Client: The target is a bacterial HigA-family protein, the antidote half of a toxin-antidote pair, possibly one domain of it. The binder is a nanobody, numbered sequentially along the chain.

Target: MDKELADIHPGEILFEDFLKPMNLSAYKLAKDTKIDPKRISDIVHGRRAISVDTALRFSQYFGNSAEFWLNIQNHFDLEQKKKELKKELKEIRRFIPIEKAS

Starting design: QVKLQESGGGLVQPGESLTLSCAVSVRLLLPDTMGWYRQAPGKQREMVASITDGGSTNYLDSVKGRFTVSRDNTKNTVKLQMNSLKPEDTAIYYCNARVELFGTVLDYWGQGTQVTVSS

Predicted complex (target, then binder):
């Protein structure tokens, strides 16, 4: 990916870029994908991650890849975790193989 | 969300010029491609002009040499300069933005602006 993707919760992408433009309610999405409406609400409001099961159901429903949903989730999780672990990660030294005989 | 707002349409005489403009709000990514489509009554929507984020353009053959598409990535606008307008250019013109993200193509459309070239 050549462009910088914003640090946006996957639920915002679901709502703003799929549901809203398609005039599709969260309730109808839940009904048609057979996902508990509470889970859909939690995803949309940023309280729940998109699981593999959910990604597969969204992929079937919207016609895009399950990998799309999982990649936007992974991007968000990675960016959040980088912020949380910034100091700890700096203390991990890069492994460098030893190639010489002394 | 990507939101598209067209402006600049209207009624003109043959041979006159119009400039269409489209304001694009960028939320996810800068669009890979922006452009203009048109639809005349009883006809299918057709691509008129497109421009990539790197500046490569593509045009409908019947408008080549008369229309020029441009984009300003800092102002998030795409424009269509329409010169030497003809009655057959009469249509609703739609702004389009295309974002490719993790293998999914997201297409966004404006509501359209009417261009009418009188006889």
């Amino acid at each position: 990916m050549d462009k910088e993707l914003a640090d946006i919760h996957p639920g915002e992408i679901l709502f703003e870029d799929f549901l809203k433009p398609m005039n599709l309610s969260a309730y109808k999405l839940a009904k048609d994908t057979k996902i508990d409406p509470k889970r859909i609400s939690d995803i949309v409001h940023g309280r729940r991650a998109i699981s593999v099961d959910t990604a597969l159901r969204f992929s079937q429903y919207f016609g895009n890849s399950a990998e799309f949903w999982l990649n936007i989730q992974n991007h968000f999780d990675l960016e959040q975790k980088k912020k949380e672990l910034k100091k700890e990660l700096k203390e991990i030294r890069r492994f460098i193989p030893i190639e010489k005989a002394s | 969300q990507v939101k598209l707002q067209e402006s600049g349409g209207g009624l003109v005489q043959p041979g006159e010029s119009l400039t269409l403009s489209c304001a694009v709000s960028v939320r996810l990514l800068l669009p890979d491609t922006m452009g203009w489509y048109r639809q005349a009554p009883g006809k299918q929507r057709e691509m008129v002009a497109s421009i990539t984020d790197g500046g490569s353009t593509n045009y409908l053959d019947s408008v080549k040499g008369r229309f020029t598409v441009s984009r300003d990535n800092t102002k998030n606008t795409v424009k269509l300069q329409m010169n030497s307008l003809k009655p057959e250019d009469t249509a609703i013109y739609y702004c389009n933005a295309r974002v490719e993200l993790f293998g999914t193509v997201l297409d966004y459309w404006g509501q359209g602006t009417q261009v009418t070239v009188s006889s």

How does the starting design sit?

Consultant: It lies across target helices, with two of its loops doing most of the work. In the first, CDR1, the binder's Arg27 forms salt bridges with the target's Glu12 and Asp17, Leu28 rests on Ile13, and Leu29 lies near Lys3, Glu4 and Leu5. In the third, CDR3, Leu101 and Phe102 cover an oily patch made by the target's Leu5, Phe68 and Ile72. Thr104 hydrogen-bonds to Asn64, Leu106 meets Phe18, and Tyr108 hydrogen-bonds to Asp17. All of this, outcomes included, is a structure prediction model's opinion of the interface; none of it was measured in a lab.

Client: Take the mutant with two CDR3 replacements, leucine 101 to valine and threonine 104 to tyrosine. How does it fare?

Consultant: It is less likely to bind, by the model, so the starting design remains the running best. Leu101 had covered the target's Leu5, Phe68 and Ile72, while Thr104 had touched Asn64 and Phe68. In the mutant, neither new side chain has a placement the model trusts. Valine offers less oily surface and tyrosine needs much more room, which may be the trouble, but the pair cannot say which replacement matters.

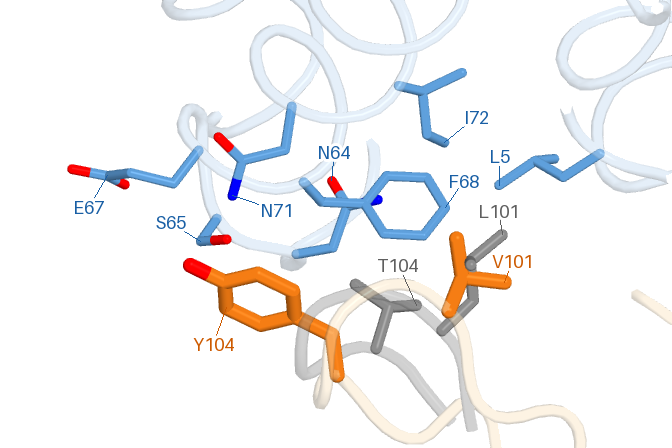
Leucine 101 to valine and threonine 104 to tyrosine, old side chains gray and new ones orange, near the target's Leu5, Asn64, Phe68 and Ile72 in blue. Here and below, any dashes link polar atoms that lie close in one sampled model; the text follows the consensus of the predictions, so the two can differ.

Client: Next, a single replacement near the end of CDR3: tyrosine 108 to glycine.

Consultant: This mutant is also less likely to bind, by the model, and the running best is unchanged. Tyr108 had hydrogen-bonded to the target's Asp17. Glycine has no side chain with which to replace that bond, a probable reason for the drop, and the model finds no dependable position for it.

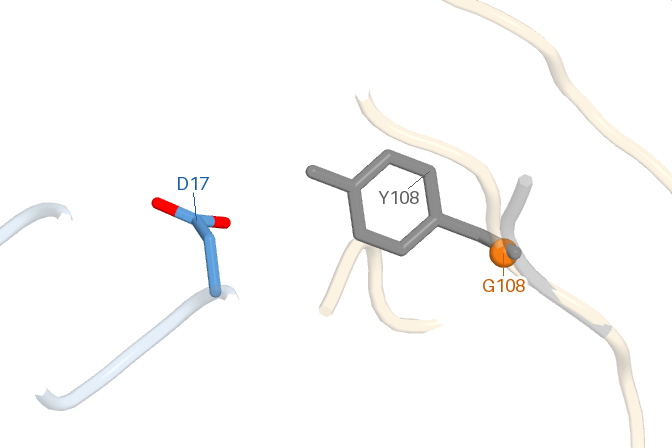
Tyrosine 108 to glycine, laid onto the earlier design's pose, beside the target's Asp17.

Client: And leucine 101 to proline, on its own?

Consultant: By the model, this one is more likely to bind, and proline 101 is carried forward. Yet position 101 itself loses contacts: leucine touched Leu5, Phe68 and Ile72 on the target, while proline keeps only Phe68. The whole binder shifts. Its Arg27 trades the salt bridge with Asp17 for one with Glu16 and gains a backbone hydrogen bond to Asp17, which Val26 now touches too. Gln1 lets go of Glu16. The gain probably comes from this resettling rather than from proline's own grip.

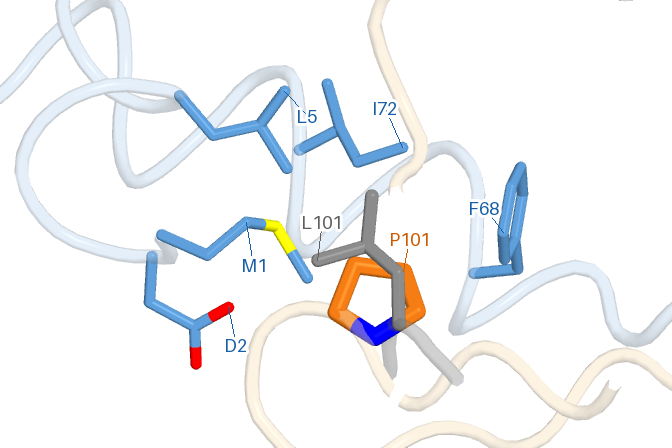
Leucine 101 to proline, with the target's Leu5, Phe68 and Ile72 nearby.

Client: Starting from that design, consider leucine 29 to isoleucine in CDR1 together with threonine 104 to asparagine in CDR3.

Consultant: The mutant is far less likely to bind, by the model, and is dropped. After the shift, Leu29 sits among the target's Leu5, Ile13, Asp17, Phe18 and Phe68, and its backbone hydrogen-bonds to Asp17. Thr104 rests on Glu67 and Phe68. Both sets of contacts lose their definition. Isoleucine is as oily as leucine and about as large, so the contacts do not really explain so big a fall, and the two effects cannot be separated.

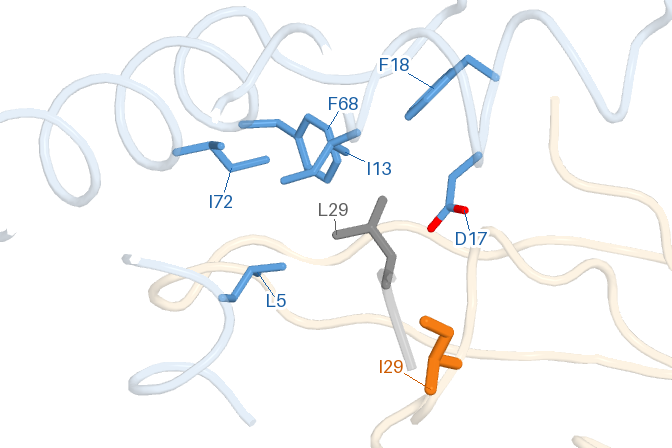
Leucine 29 to isoleucine, laid onto the earlier design's pose, among the target's Leu5, Ile13, Asp17, Phe18 and Phe68.

Client: What about arginine 27 to asparagine, also in CDR1?

Consultant: Far less likely to bind, by the model; arginine stays. In the running best, Arg27 forms a salt bridge with the target's Glu16 and a backbone hydrogen bond to Asp17, at the small cost of lying near the like-charged Lys20. Asparagine is neutral, so it cannot form a salt bridge with this acidic stretch. That is the likeliest reason the predicted interface dissolves.

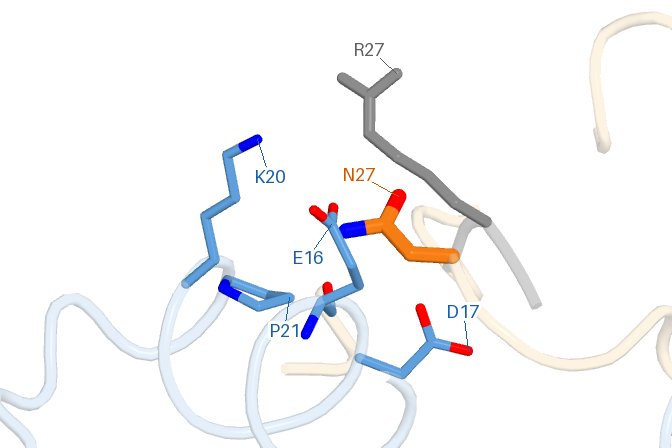
Arginine 27 to asparagine, laid onto the earlier design's pose, near the target's Glu16, Asp17 and Lys20.

Client: Back to CDR3, with glutamate 100 to threonine and phenylalanine 102 to leucine.

Consultant: The model rates this mutant far less likely to bind, and the running best holds. Glu100 makes only fleeting contact with the target's Asp2. Phe102 does much more: it covers Asp2, Leu5, Ala6, Asn71, Ile72 and His75, and its backbone hydrogen-bonds to Asp2 and Asn71. Leucine is oily but smaller and not aromatic, so it may fill that site poorly, though the paired replacement leaves room for doubt.

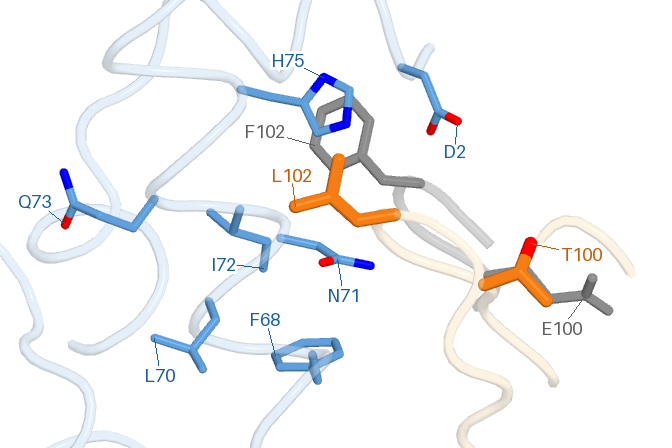
Phenylalanine 102 to leucine and glutamate 100 to threonine, laid onto the earlier design's pose, near the target's Asp2, Asn71, Ile72 and His75.

Client: Now leucine 29 to valine, combined with phenylalanine 102 to isoleucine.

Consultant: Again far less likely to bind, by the model, so neither is kept. Leu29 loses its settled place among the target's Leu5, Ile13, Asp17, Phe18 and Phe68, and Phe102 its broad contact from Asp2 to His75. Both replacements are oily but smaller, which suggests the model wants bulk as well as oiliness here. Which loss costs more is unknown.

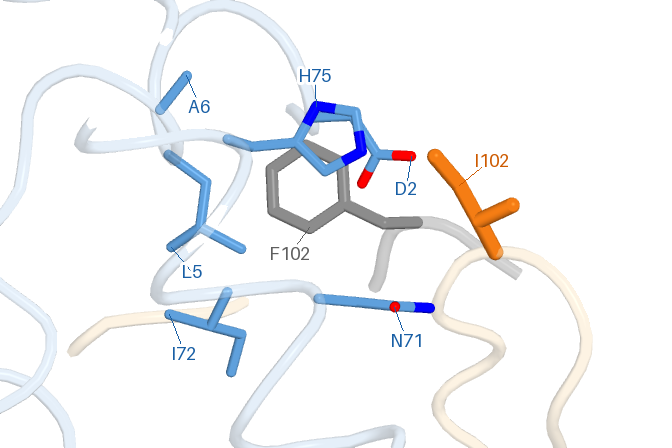
Phenylalanine 102 to isoleucine, laid onto the earlier design's pose, with the target's Asp2, Leu5, Ala6, Asn71, Ile72 and His75.

Client: Try leucine 28 to methionine with phenylalanine 102 to glycine.

Consultant: By the model, that mutant is far less likely to bind, and it goes no further. Leu28 touches the target's Ile8, Glu12, Ile13, Glu16 and Asp17, and its backbone hydrogen-bonds to Asp17; none of this survives with confidence. Glycine removes the whole aromatic ring at 102, a plausible major cause. Methionine's share cannot be isolated.

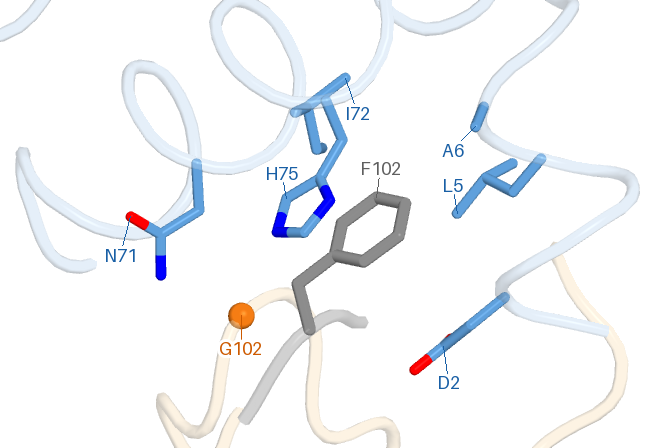
Phenylalanine 102 to glycine, laid onto the earlier design's pose, with the target's Leu5, Ala6, Asn71, Ile72 and His75.

Client: Suppose leucine 29 becomes arginine and tyrosine 108 becomes tryptophan.

Consultant: The prediction falls sharply: far less likely to bind, by the model, and the running best stands. Since the shift, Tyr108 only grazes the target's Asp17 and Phe18, whereas Leu29 is buried among Leu5, Ile13, Phe18 and Phe68. A charged arginine is a poor match for so oily a pocket, even with Asp17 at its edge. That is the likelier culprit, but tryptophan arrived alongside it.

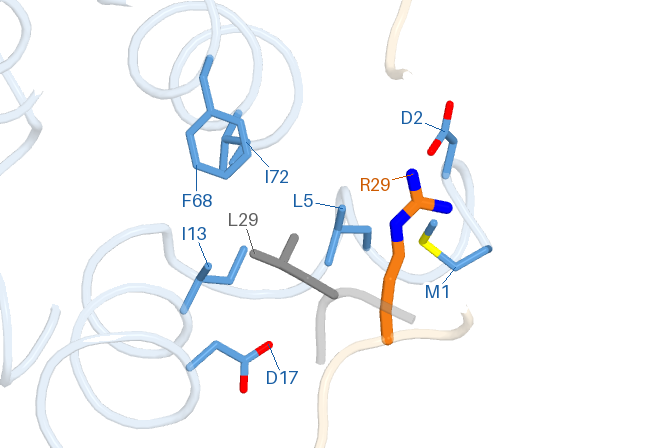
Leucine 29 to arginine, laid onto the earlier design's pose, near the target's Leu5, Ile13, Asp17 and Phe68.

Client: Two tyrosines next: leucine 28 to tyrosine in CDR1 and leucine 106 to tyrosine in CDR3.

Consultant: This mutant is more likely to bind, by the model, and both tyrosines join the running best. Tyr28 keeps every contact leucine had, from the target's Ile8 to Asp17, and adds a hydrogen bond to Glu12. Tyr106 still covers Phe18 and Phe68, reaches Asn64, and hydrogen-bonds to the backbone of Phe62. The binder's Ser25 also meets Pro21. Tyrosine can pack and hydrogen-bond at once, which probably helps, though the credit is shared.

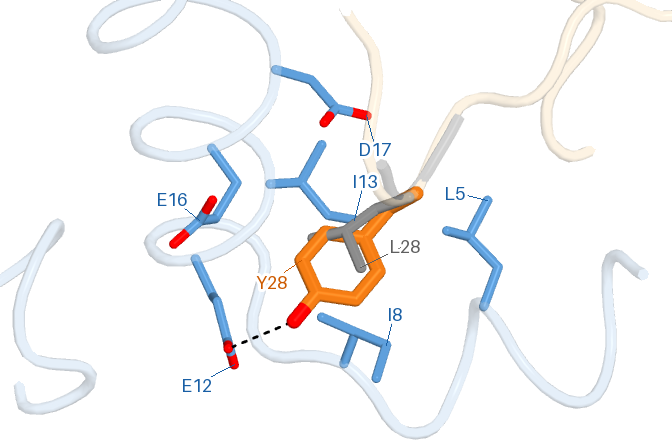
Leucine 28 to tyrosine, beside the target's Ile8, Glu12, Ile13, Glu16 and Asp17.

Client: On that design, leucine 29 to arginine again, this time with proline 101 to leucine.

Consultant: Far less likely to bind, by the model, and neither is adopted. Leu29 still sits in its oily pocket by the target's Phe18 and Phe68, and Pro101 touches Phe68 and Ile72. Neither replacement gets a reliable position. Arginine's charge is again a likely problem, while the return to leucine at 101 cannot be judged separately.

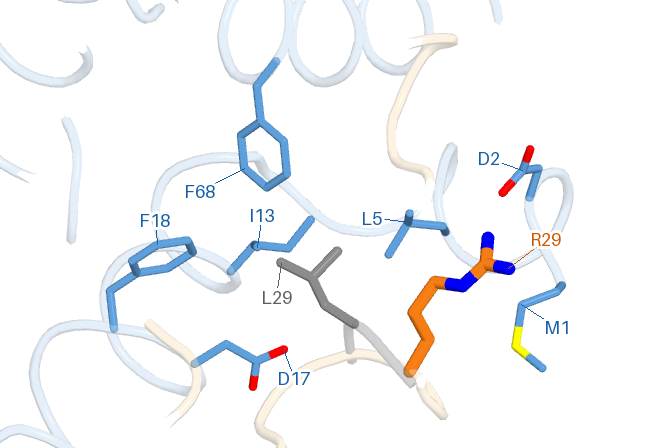
Leucine 29 to arginine, laid onto the earlier design's pose, among the target's Leu5, Ile13, Asp17, Phe18 and Phe68.

Client: Staying in CDR1, valine 26 to tyrosine with tyrosine 28 to leucine?

Consultant: The model calls it far less likely to bind, and the running best is untouched. Val26 lies against the target's Asp17, and Tyr28 spans Ile8 to Asp17 with its hydrogen bond to Glu12. Leucine cannot make that bond, and tyrosine is much bulkier than valine. Either could contribute; this mutant does not tell them apart.

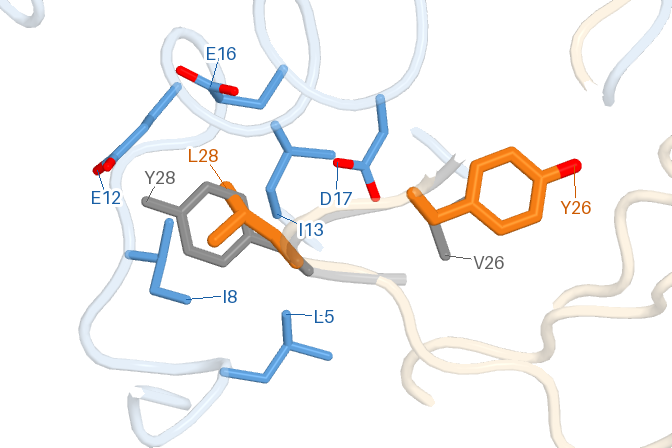
Tyrosine 28 to leucine and valine 26 to tyrosine, near the target's Ile8, Glu12, Ile13, Glu16 and Asp17.

Client: Then tyrosine 28 to valine and leucine 29 to methionine.

Consultant: That is far less likely to bind, by the model, and both are discarded. Valine is smaller than tyrosine and cannot hydrogen-bond to the target's Glu12 through its side chain. Methionine is oily, like leucine, yet the contacts with Leu5, Ile13, Asp17, Phe18 and Phe68 are no longer secure. Position 29 looks strict so far, but this pair does not prove it.

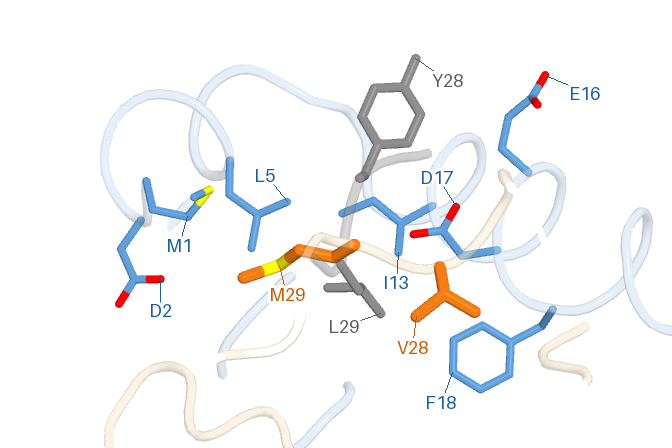
Leucine 29 to methionine and tyrosine 28 to valine, laid onto the earlier design's pose, near the target's Leu5, Ile13, Glu16, Asp17 and Phe18.

Client: How about leucine 29 to lysine with threonine 104 to tyrosine?

Consultant: Once more, far less likely to bind, by the model, with no change to the running best. Lysine brings a charge into the oily surroundings of the target's Leu5, Ile13, Phe18 and Phe68, a probable penalty. Thr104 had rested on Glu67 and Phe68, and the larger tyrosine finds no trusted place there. Its part remains unresolved.

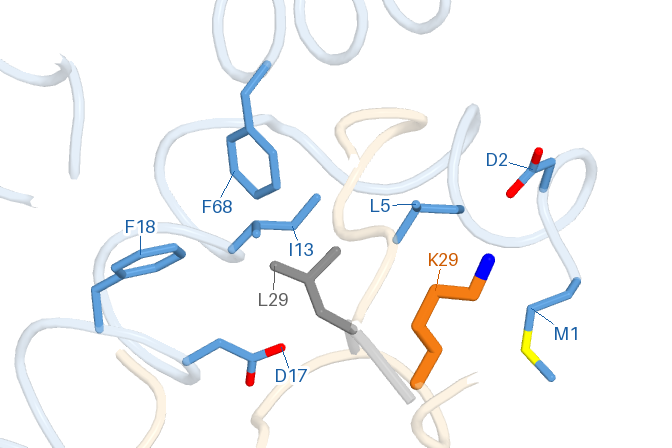
Leucine 29 to lysine, laid onto the earlier design's pose, with the target's Leu5, Ile13, Asp17, Phe18 and Phe68.

Client: Phenylalanine 102 to threonine, with nothing else altered?

Consultant: Far less likely to bind, by the model, and here the fall belongs to position 102 alone. Phe102 covers the target's Asp2, Leu5, Ala6, Asn71, Ile72 and His75, with a backbone hydrogen bond to Asp2. Threonine is small, partly polar and not aromatic, so it probably cannot fill the same space. Phenylalanine stays.

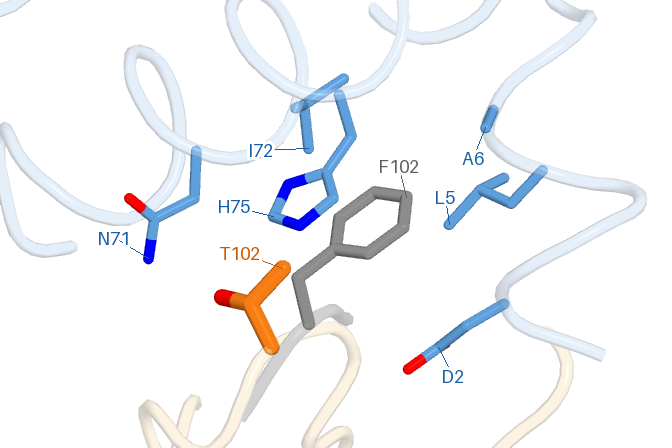
Phenylalanine 102 to threonine, laid onto the earlier design's pose, near the target's Asp2, Leu5, Ala6, Asn71, Ile72 and His75.

Client: Tyrosine 28 to leucine returns, now with leucine 30 to lysine, also in CDR1.

Consultant: It is about as likely to bind as before, by the model, so the running best is retained. Leu28 keeps the target's Ile8, Glu12, Ile13 and Glu16 but loses the side-chain hydrogen bond to Glu12. Lys30 gives up leucine's contact with Met1. Elsewhere, the binder's Leu29 loses Phe18 and Phe68, while Tyr106 gains Phe62 and Tyr108 hydrogen-bonds to Asp17's backbone. Gains and losses seem to offset. Leucine at 28 is evidently tolerable in some company, which casts more suspicion on tyrosine 26 in the earlier pair.

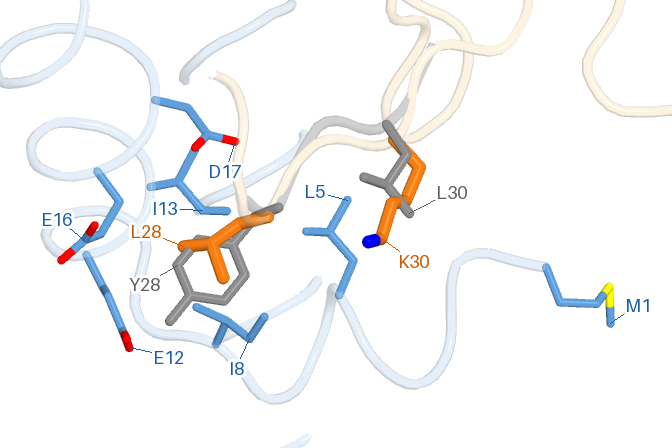
Tyrosine 28 to leucine and leucine 30 to lysine, near the target's Met1, Ile8, Glu12, Ile13, Glu16 and Asp17.

Client: Two tryptophans, then: arginine 27 to tryptophan and tyrosine 28 to tryptophan.

Consultant: The model makes this mutant far less likely to bind, and arginine and tyrosine remain. Tryptophan at 27 is neutral, so the salt bridge with the target's Glu16 cannot form, in line with the asparagine result. Tryptophan at 28 is aromatic but larger than tyrosine, and its separate effect is hidden.

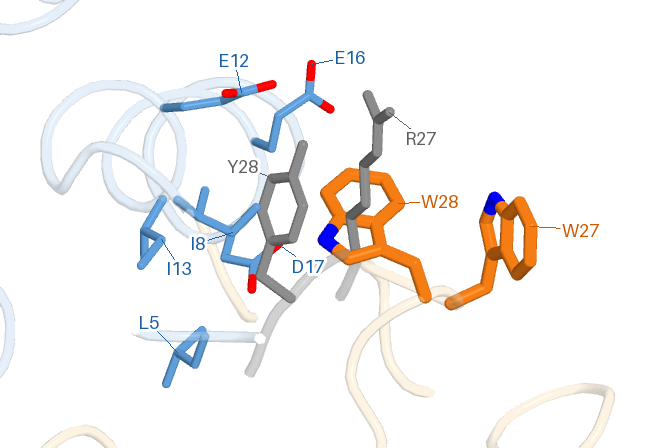
Tyrosine 28 to tryptophan and arginine 27 to tryptophan, laid onto the earlier design's pose, beside the target's Glu12, Ile13, Glu16 and Asp17.

Client: In CDR3, valine 99 to isoleucine with tyrosine 108 to valine?

Consultant: More likely to bind, by the model, and both are carried forward. The contacts do not explain why. Val99 had only brushed the target's Phe68 and Tyr108 only Phe18; their replacements hold no steady contact, and Tyr106 even loses its hydrogen bond to Phe62's backbone. Position 108 mattered more in the starting pose, where tyrosine bonded to Asp17.

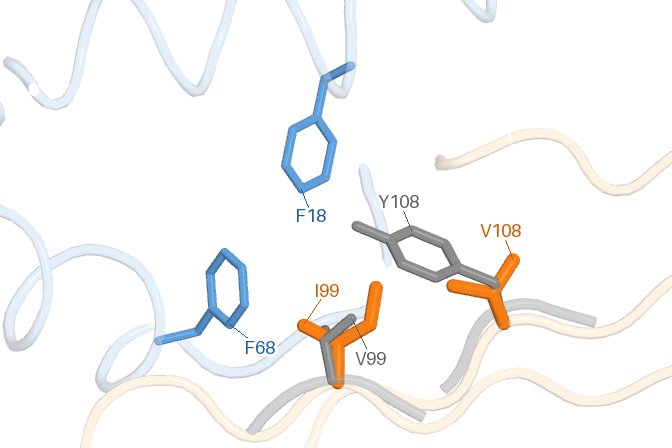
Valine 99 to isoleucine and tyrosine 108 to valine, near the target's Phe18 and Phe68.

Client: And leucine 30 to isoleucine with tyrosine 106 to tryptophan?

Consultant: This mutant is more likely to bind, by the model, and becomes the running best. Trp106 keeps tyrosine's contacts with the target's Phe18, Asn64 and Phe68. Its larger aromatic surface may suit those two phenylalanines better. Leu30 had barely reached Met1, and isoleucine has no lasting contact, so its role is probably small, though untested alone.

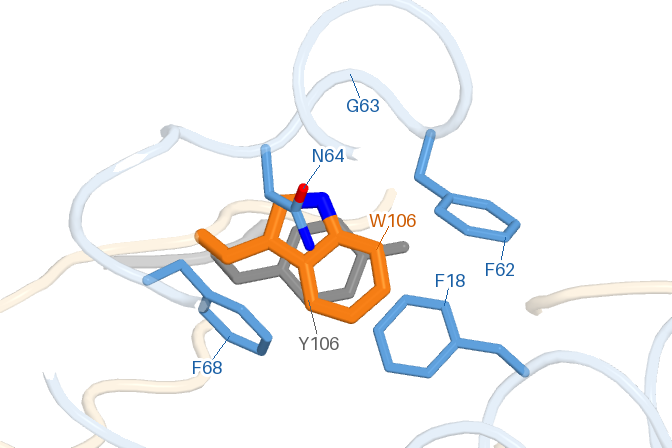
Tyrosine 106 to tryptophan, near the target's Phe18, Phe62, Gly63, Asn64 and Phe68.

Client: Which design is the overall best?

Consultant: The one just described, carrying proline 101, tyrosine 28, isoleucine 99, valine 108, isoleucine 30 and tryptophan 106. By the model, it is far more likely to bind than the starting design.

Final design: QVKLQESGGGLVQPGESLTLSCAVSVRYLIPDTMGWYRQAPGKQREMVASITDGGSTNYLDSVKGRFTVSRDNTKNTVKLQMNSLKPEDTAIYYCNARIEPFGTVWDVWGQGTQVTVSS

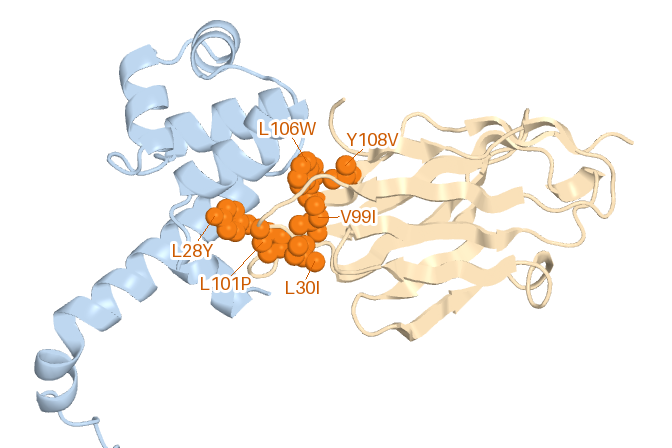
The whole final complex, target pale blue and binder pale orange, with side chains that differ from the start as orange spheres.

Client: What does this target want from a binder?

Consultant: The predictions favor a positive charge at 27, facing the target's Glu12 and Glu16; neutral asparagine fails there alone, and tryptophan fails in a pair. At 102 they favor phenylalanine against Leu5, Ala6, Ile72 and His75: threonine fails alone, and leucine, isoleucine and glycine fail in pairs.

At 29, leucine is the safest choice. Isoleucine, valine, methionine, lysine and arginine all accompany large drops, but always beside another replacement. At 28, tyrosine packs and reaches Glu12, although leucine can be tolerated. At 106, a large aromatic suits Phe18 and Phe68, with tyrosine and then tryptophan each arriving in an improved pair.

Proline at 101 helps when tested alone, apparently by letting the binder resettle. Small threonine at 104 is worth keeping, since tyrosine and asparagine appear only in failing pairs. Position 108 depends on the pose: losing tyrosine hurts in the starting one, while valine is acceptable in the later one. Above all, the predictions advise against removing the charge at 27, shrinking the aromatic at 102, or placing a charge in the oily pocket around 29.